# Mutating a minibinder against an AIG2-like domain

The target is a gamma-glutamylcyclotransferase AIG2-like domain-containing protein from Chloroflexota.

Target sequence: MADQLPVFIYGTLLRGEPYHDRLAAVAAEIQDAVMPGAVLHNLGPFPMLRPGTGRVVGELVWLHSEVDEMALAELDTIEGVRRALYHRERRPVLLTGCGPLLEAWVYVGSEAIAEQYPVIPNGDWRQR

Starting minibinder: QLSEEELEEILEEIFEEFKEELLKVPQEEVQELMESMIKRIVEVLKENGINLTEEQVKVLFFPQ

Computed backbone of the complex, before any changes:
């Protein structure tokens, strides 16, 4: 926890979404956040985030350090497998009401895929 | 049972097929396509001794 970057989530894991409870079980902290310089595409059942001239509304999640260690080998396999769809980048995000930028991990979708689906104009999966 | 490397290759193939379909199907077909892929992943993992629910697979492979 102390030396891990938080993860910026923007879709099906957000509070109020169907799969959030699985995330909440392993999160040490969740805070509202906004990622500048990004746009969100609506694929239907899930979104894809891309760099762009907009902002994306989401949440920052800090995971328990035990979870990180326990998932290390499985994360390497899972990350390799899902690179067909997206990959993980470090990008700045703003905590709502704080002002300072924080570095966070974010999953950035394939450009070729995302461009085929409409942009969510307000950048907010929950208000799509 | 498959080796770890063989299992990874099969999972990568499933994801590549999903990507190829995403490039050519309309938005309204994506839900059914995703559900089909998740079921395939669950079955492959189960055949190799890894018992995960569809929900667990969704969270692990779609971490947004």
């Amino acid at each position: 926890m102390a030396d891990q970057l938080p993860v910026f989530i923007y879709g099906t894991l957000l509070r109020g979404e169907p799969y959030h409870d699985r995330l909440a079980a392993v999160a040490a902290e969740i805070q509202d956040a906004v990622m500048p310089g990004a746009v969100l595409h609506n694929l239907g059942p899930f979104p894809m985030l891309r760099p762009g001239t907009g902002r994306v509304v989401g949440e920052l999640v800090w995971l328990h350090s035990e979870v990180d260690e326990m998932a290390l080998a499985e994360l390497d396999t899972i990350e390799g497998v899902r690179r067909a769809l997206y990959h993980r980048e470090r990008r700045p995000v703003l905590l709502t009401g704080c002002g300072p930028l924080l570095e966070a991990w974010v999953y950035v979708g394939s450009e070729a895929i995302a461009e085929q689906y409409p942009v969510i104009p307000n950048g907010d999966w929950r208000q799509r | 049972q498959l080796s770890e490397e063989e299992l990874e290759e099969i999972l990568e193939e499933i994801f590549e097929e999903f990507k190829e379909e995403l490039l050519k199907v309309p938005q309204e077909e994506v839900q059914e396509l995703m559900e089909s892929m998740i079921k395939r992943i669950v079955e492959v993992l189960k055949e190799n001794g890894i018992n995960l629910t569809e929900e667990q697979v969704k969270v692990l492979f779609f971490p947004q």

All structures and changes in binding were predicted by computer, and none was checked by experiment.

## Step 1: Q27R and Q64N

Binder Q27, in helix 2, hydrogen-bonded to the backbone of target N42, while the C-terminal Q64 bonded to the target's G11 and T12 backbone. Changing both was expected to hurt, and the starting sequence remained the working design. N64 gained hydrogen bonds, but R27 lost the one to N42. Neither mutation could be blamed alone.

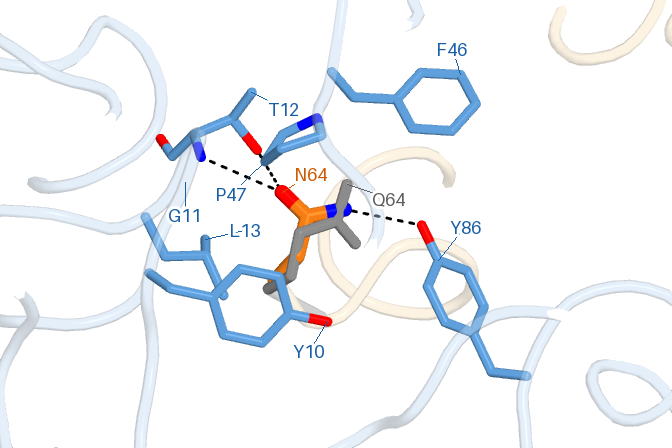
Q64N near target Y10, G11, T12 and Y86, with the old side chain gray, the new one orange and target residues blue. Throughout, dashed lines are the polar contacts of just the one model drawn; the discussion ignores those that don't recur across predictions.

## Step 2: F15M

F15, in the binder's first helix, rested against target V81, R82 and L85. Methionine was predicted to bind more tightly and entered the working design. It kept V81 and L85, while binder E12 and K19 gained contacts with target G80 and L85. A flexible hydrophobic chain may have let the helix settle better than a rigid ring did.

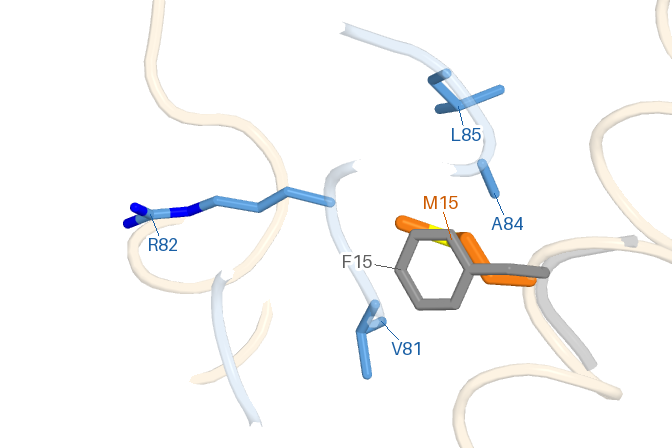
F15M beside target V81, R82, A84 and L85.

## Step 3: E8L and F61E

Binder E8 touched target T77, and F61, in helix 3, lay against target I78 and V81. These mutations were predicted to be very damaging and were dropped. L8 only grazed T77, and E61 left the hydrophobic patch to hydrogen-bond with target Y19. Replacing a ring with a charge there was a plausible cause.

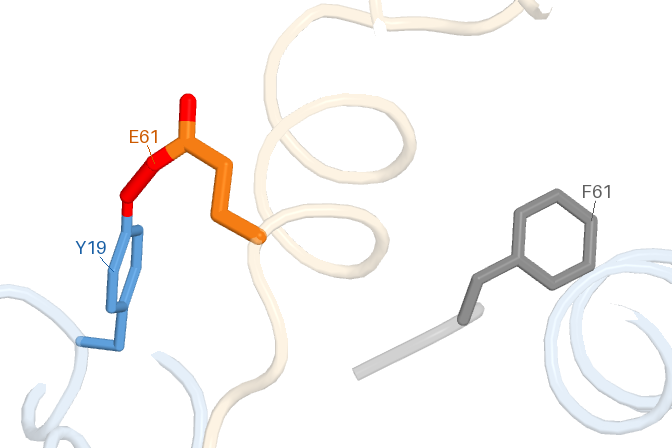
F61E and target Y19, with the old binder laid onto the new pose.

## Step 4: E8Q and E55I

Binder E8 met target T77, while E55, in helix 3, met target Y19 and R22. The substitutions were predicted to be tolerated, leaving the working design unchanged. Q8 kept T77 and I55 kept Y19, suggesting that neither acid was essential.

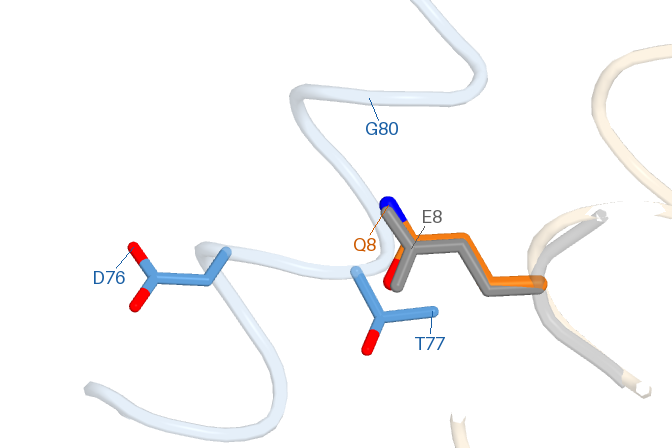
E8Q near target D76, T77 and G80.

## Step 5: Q27M

Besides bonding to target N42, binder Q27 lay along L43, G44 and Y117. Methionine was expected to make little difference and was not adopted. It lost the hydrogen bond but kept those neighbors and reached target P118, so added packing may have compensated.

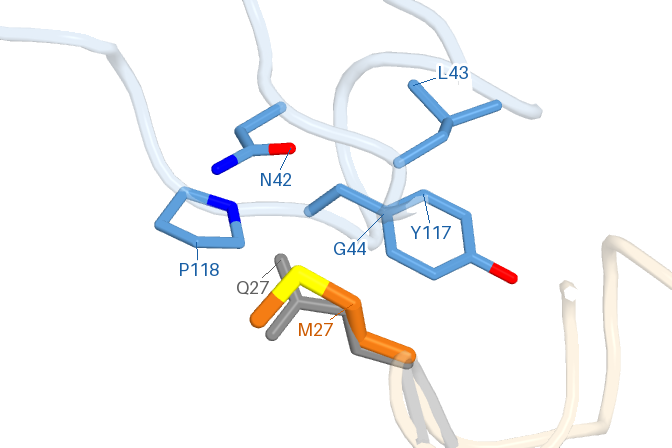
Q27M among target N42, L43, G44, Y117 and P118.

## Step 6: E12M and E55R

Binder E12 touched target G80 and V81, and E55 touched target Y19 and R22. Predicted binding stayed about level, and neither mutation was kept. M12 retained V81, while R55 formed a salt bridge with target D21 and a hydrogen bond to the P18 backbone. Having both acidic and basic target residues nearby may explain why position 55 accepted either charge.

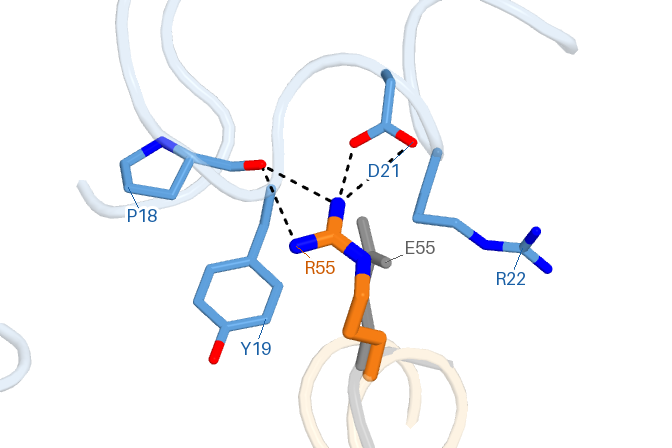
E55R near target P18, Y19, D21 and R22.

## Step 7: M15T and V59W

Binder M15 contacted target V81 and L85, while V59, in helix 3, sat among target L13, Y19 and R22. The variant was predicted to bind more weakly and was set aside. T15 lost L85 and only brushed V81, and W59 lost Y19. Threonine may have been too short, tryptophan too bulky, or both.

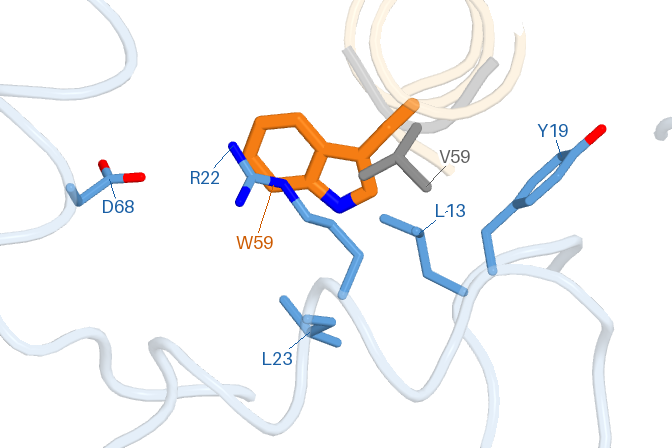
V59W beside target L13, Y19 and R22.

## Step 8: L11W

L11, in the binder's first helix, leaned on target V81. Tryptophan was expected to hurt badly, so leucine stayed. The ring reached target I78 as well, but binder E12 lost target G80, K19 lost target L85, and Q64 lost its hydrogen bond to target Y86. The extra bulk probably shifted the binder.

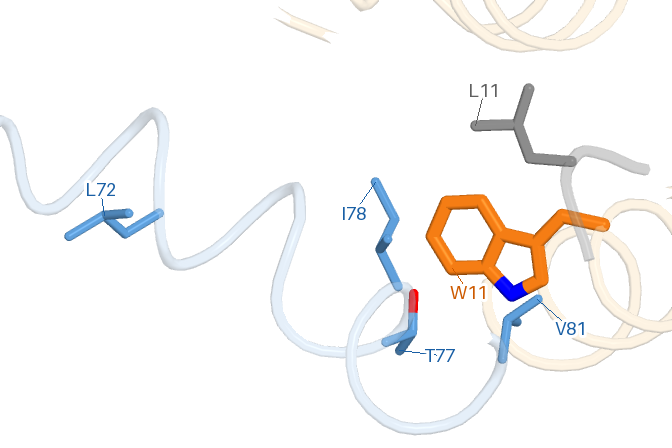
L11W near target T77, I78 and V81.

## Step 9: V59W and Q64M

Binder V59 touched target L13, Y19 and R22, and Q64 hydrogen-bonded to the target's G11–L13 backbone and to Y86. Much weaker binding was predicted, and the pair was discarded. W59 again lost Y19. M64 made backbone bonds to target Y10 and G11 but none to T12, L13 or Y86, so losing the polar side chain may have added to the cost.

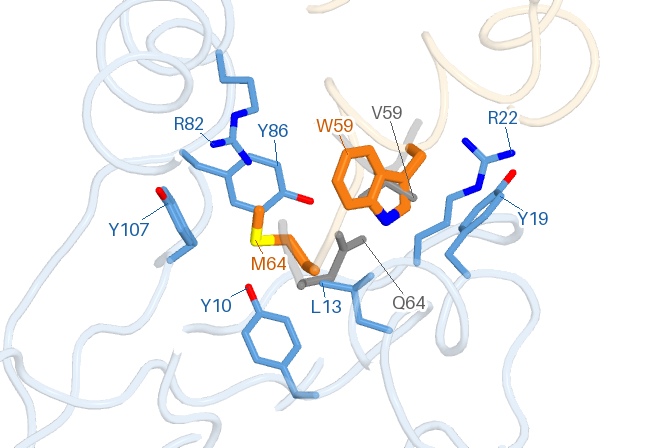
Q64M and V59W with target Y10, L13, Y19, R22 and Y86.

## Step 10: L45N and V59Q

Binder L45, in helix 2, had no steady contact with the target, whereas V59 met target L13, Y19 and R22. The combination was predicted to be severely damaging and went no further. The complex could not be modelled reliably, so contacts offered no explanation. Asparagine might have destabilized the binder's own fold, since it suits helices and hydrophobic cores less well than leucine.

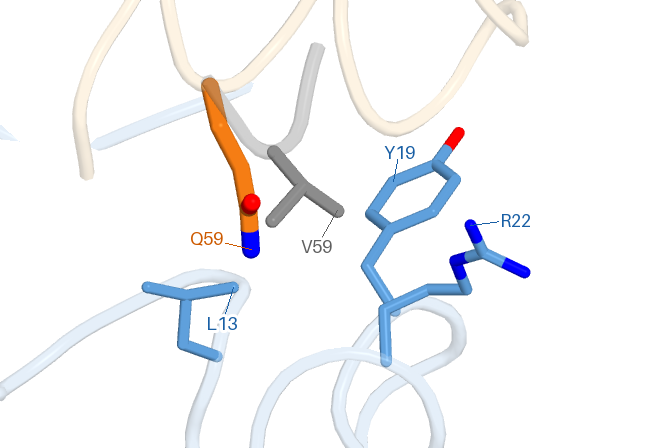
V59Q near target L13, Y19 and R22, with the variant laid onto the earlier design's pose.

## Step 11: Q56E and Q64E

Binder Q56, in helix 3, touched target R22, and Q64 bonded to the target's G11–L13 loop and Y86. The two glutamates were predicted to be advantageous, and both joined the working design. E56 formed a salt bridge with R22, and E64 hydrogen-bonded to the backbone and side chain of target T12. Arginine and backbone NH groups both suit a carboxylate, so either mutation could have contributed.

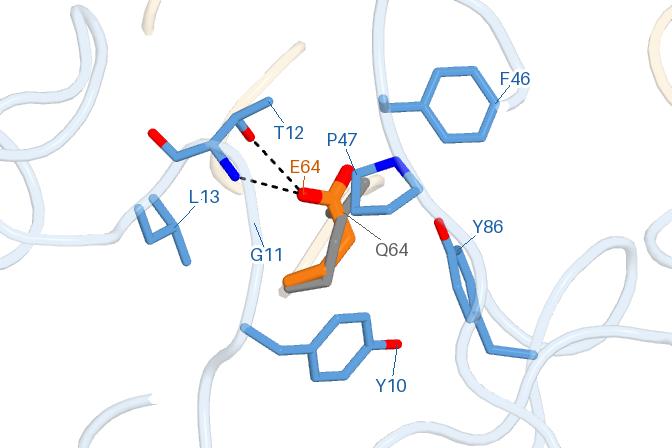
Q64E among target Y10, G11, T12, L13 and Y86.

## Step 12: P63R

P63, in the binder's tail, nestled against target R82, Y86 and Y107. Arginine was expected to hurt greatly and was rejected. It lost both tyrosines and brought a positive charge close to R82. Repulsion and the loss of proline's rigidity were likely reasons.

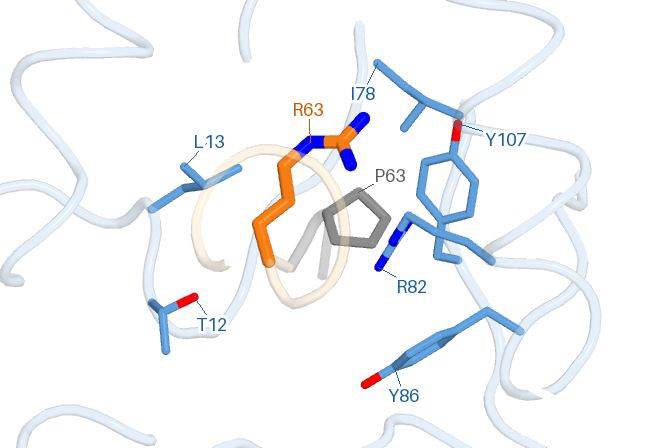
P63R near target L13, R82, Y86 and Y107.

## Step 13: K19F and Q27I

Binder K19, in helix 1, touched target I113, and Q27 bonded to the backbone of target N42. This version was predicted to bind far more weakly and was not retained. F19 added target L85, while I27 lost the hydrogen bond. Because Q27M had shed that bond without a predicted penalty, the bulk of F19 or the branching of I27 seemed likelier causes.

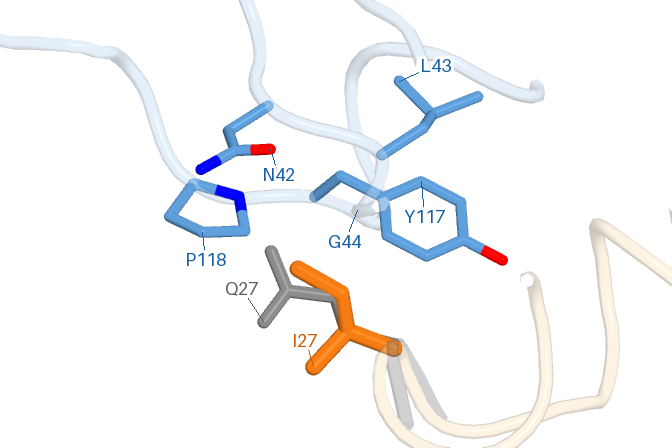
Q27I among target N42, L43, G44 and Y117.

## Step 14: K19A and K58F

Binder K19 touched target I113, while K58, in helix 3, hydrogen-bonded to target T12 and touched Y19. Replacing both lysines was expected to help, and this became the working design. A19 met target A84, F58 lay against T12 and Y19, and binder E64 gained a hydrogen bond to target Y86. Aromatic packing, a better fit for the small alanine or the removal of positive charge could each have mattered.

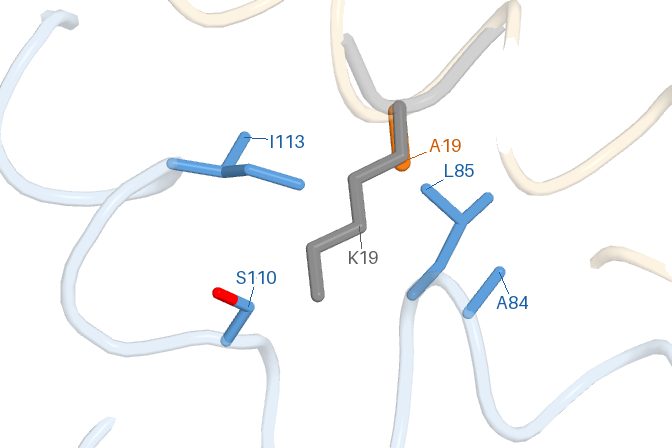
K19A near target A84, L85 and I113.

## Step 15: L22V and F58Q

Binder L22, in helix 1, touched target I113 and bonded through its backbone to Y117, while F58 covered target T12 and Y19. The changes were predicted to be damaging and were left out. V22 kept the bond but lost I113, and Q58 lost T12. Reduced hydrophobic packing at either site could account for this.

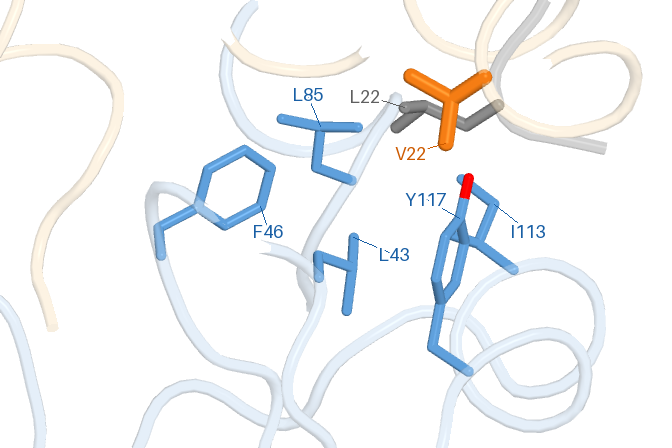
L22V near target L85, I113 and Y117.

## Step 16: M15V and F61K

Binder M15 contacted target V81, A84 and L85, and F61 contacted target I78 and V81. Binding was predicted to weaken, so the working design stood. V15 retained only L85, while K61 exchanged hydrophobic packing for hydrogen bonds to the target's I78 and E79 backbone. Both let go of V81, which probably favored nonpolar cover.

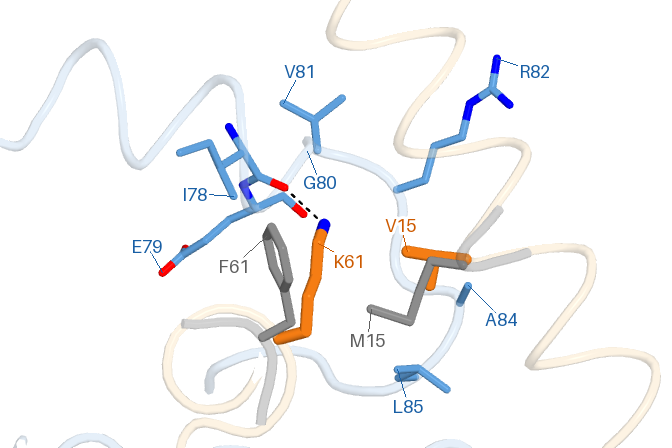
F61K and M15V with target I78, E79, V81 and L85.

## Step 17: V59D and E64Q

Binder V59 touched target L13, Y19 and R22, and E64 bonded to the target's Y10–T12 loop and Y86. The pair was predicted to be tolerated but brought no gain and was not carried forward. D59 traded L13 and Y19 for a salt bridge with R22, which may have offset the lost packing. Q64 still bonded to T12 and Y86.

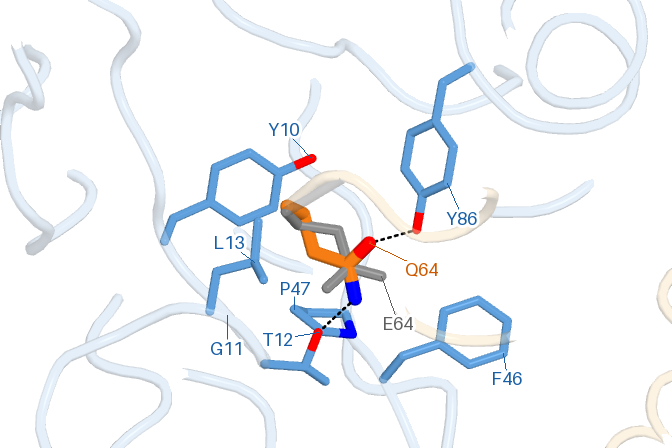
E64Q among target Y10, G11, T12, L13 and Y86.

## Step 18: E55Y and E64Y

Binder E55 formed a salt bridge with target R22, and E64 hydrogen-bonded to target T12 and Y86. The tyrosines were expected to hurt substantially, and both glutamates stayed. Y55 lost the salt bridge, while Y64 gave up its T12 and Y86 bonds and reached target I9, R82 and Y107. Position 55 had accepted other replacements, making position 64 the likelier culprit.

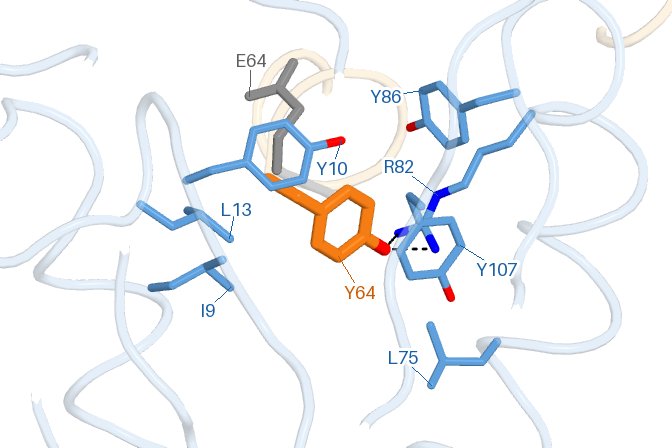
E64Y near target I9, Y10, R82, Y86 and Y107.

## What this target wants

The best design came from step 14 and carried F15M, K19A, Q56E, K58F and Q64E. It was predicted to bind far more tightly than the starting binder, with a confidently modelled interface.

Final sequence: QLSEEELEEILEEIMEEFAEELLKVPQEEVQELMESMIKRIVEVLKENGINLTEEEVFVLFFPE

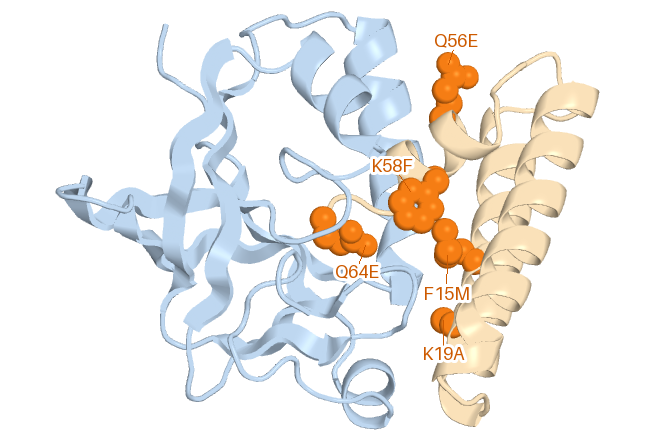
The final complex, with the target pale blue, the binder pale orange and side chains that differ from the start as orange spheres.

The predictions favored hydrophobic cover for the target's I78, V81 and L85, supplied by binder M15, F18, F61 and F62. Methionine at 15 was the only gain isolated to one mutation. Binder L22 and L23 met target I113, and V30 and M34 met target P45, though of these only L22 was varied. Position 27 accepted unbranched glutamine or methionine.

Near target Y19 and R22, the predictions favored glutamate at binder position 56, phenylalanine at 58 and a compact residue at 59, with position 55 more permissive. Alanine at 19 accompanied F58, so their contributions remained unresolved. In the tail, they favored proline at 63 and glutamate or glutamine at 64, bonding to the target's Y10–T12 loop and Y86.

The clearest things to avoid were tryptophan at binder position 11 and arginine at 63. Paired mutations also argued, less directly, against short branched residues at 15, tryptophan at 59, a charge at 61 and methionine or tyrosine at 64.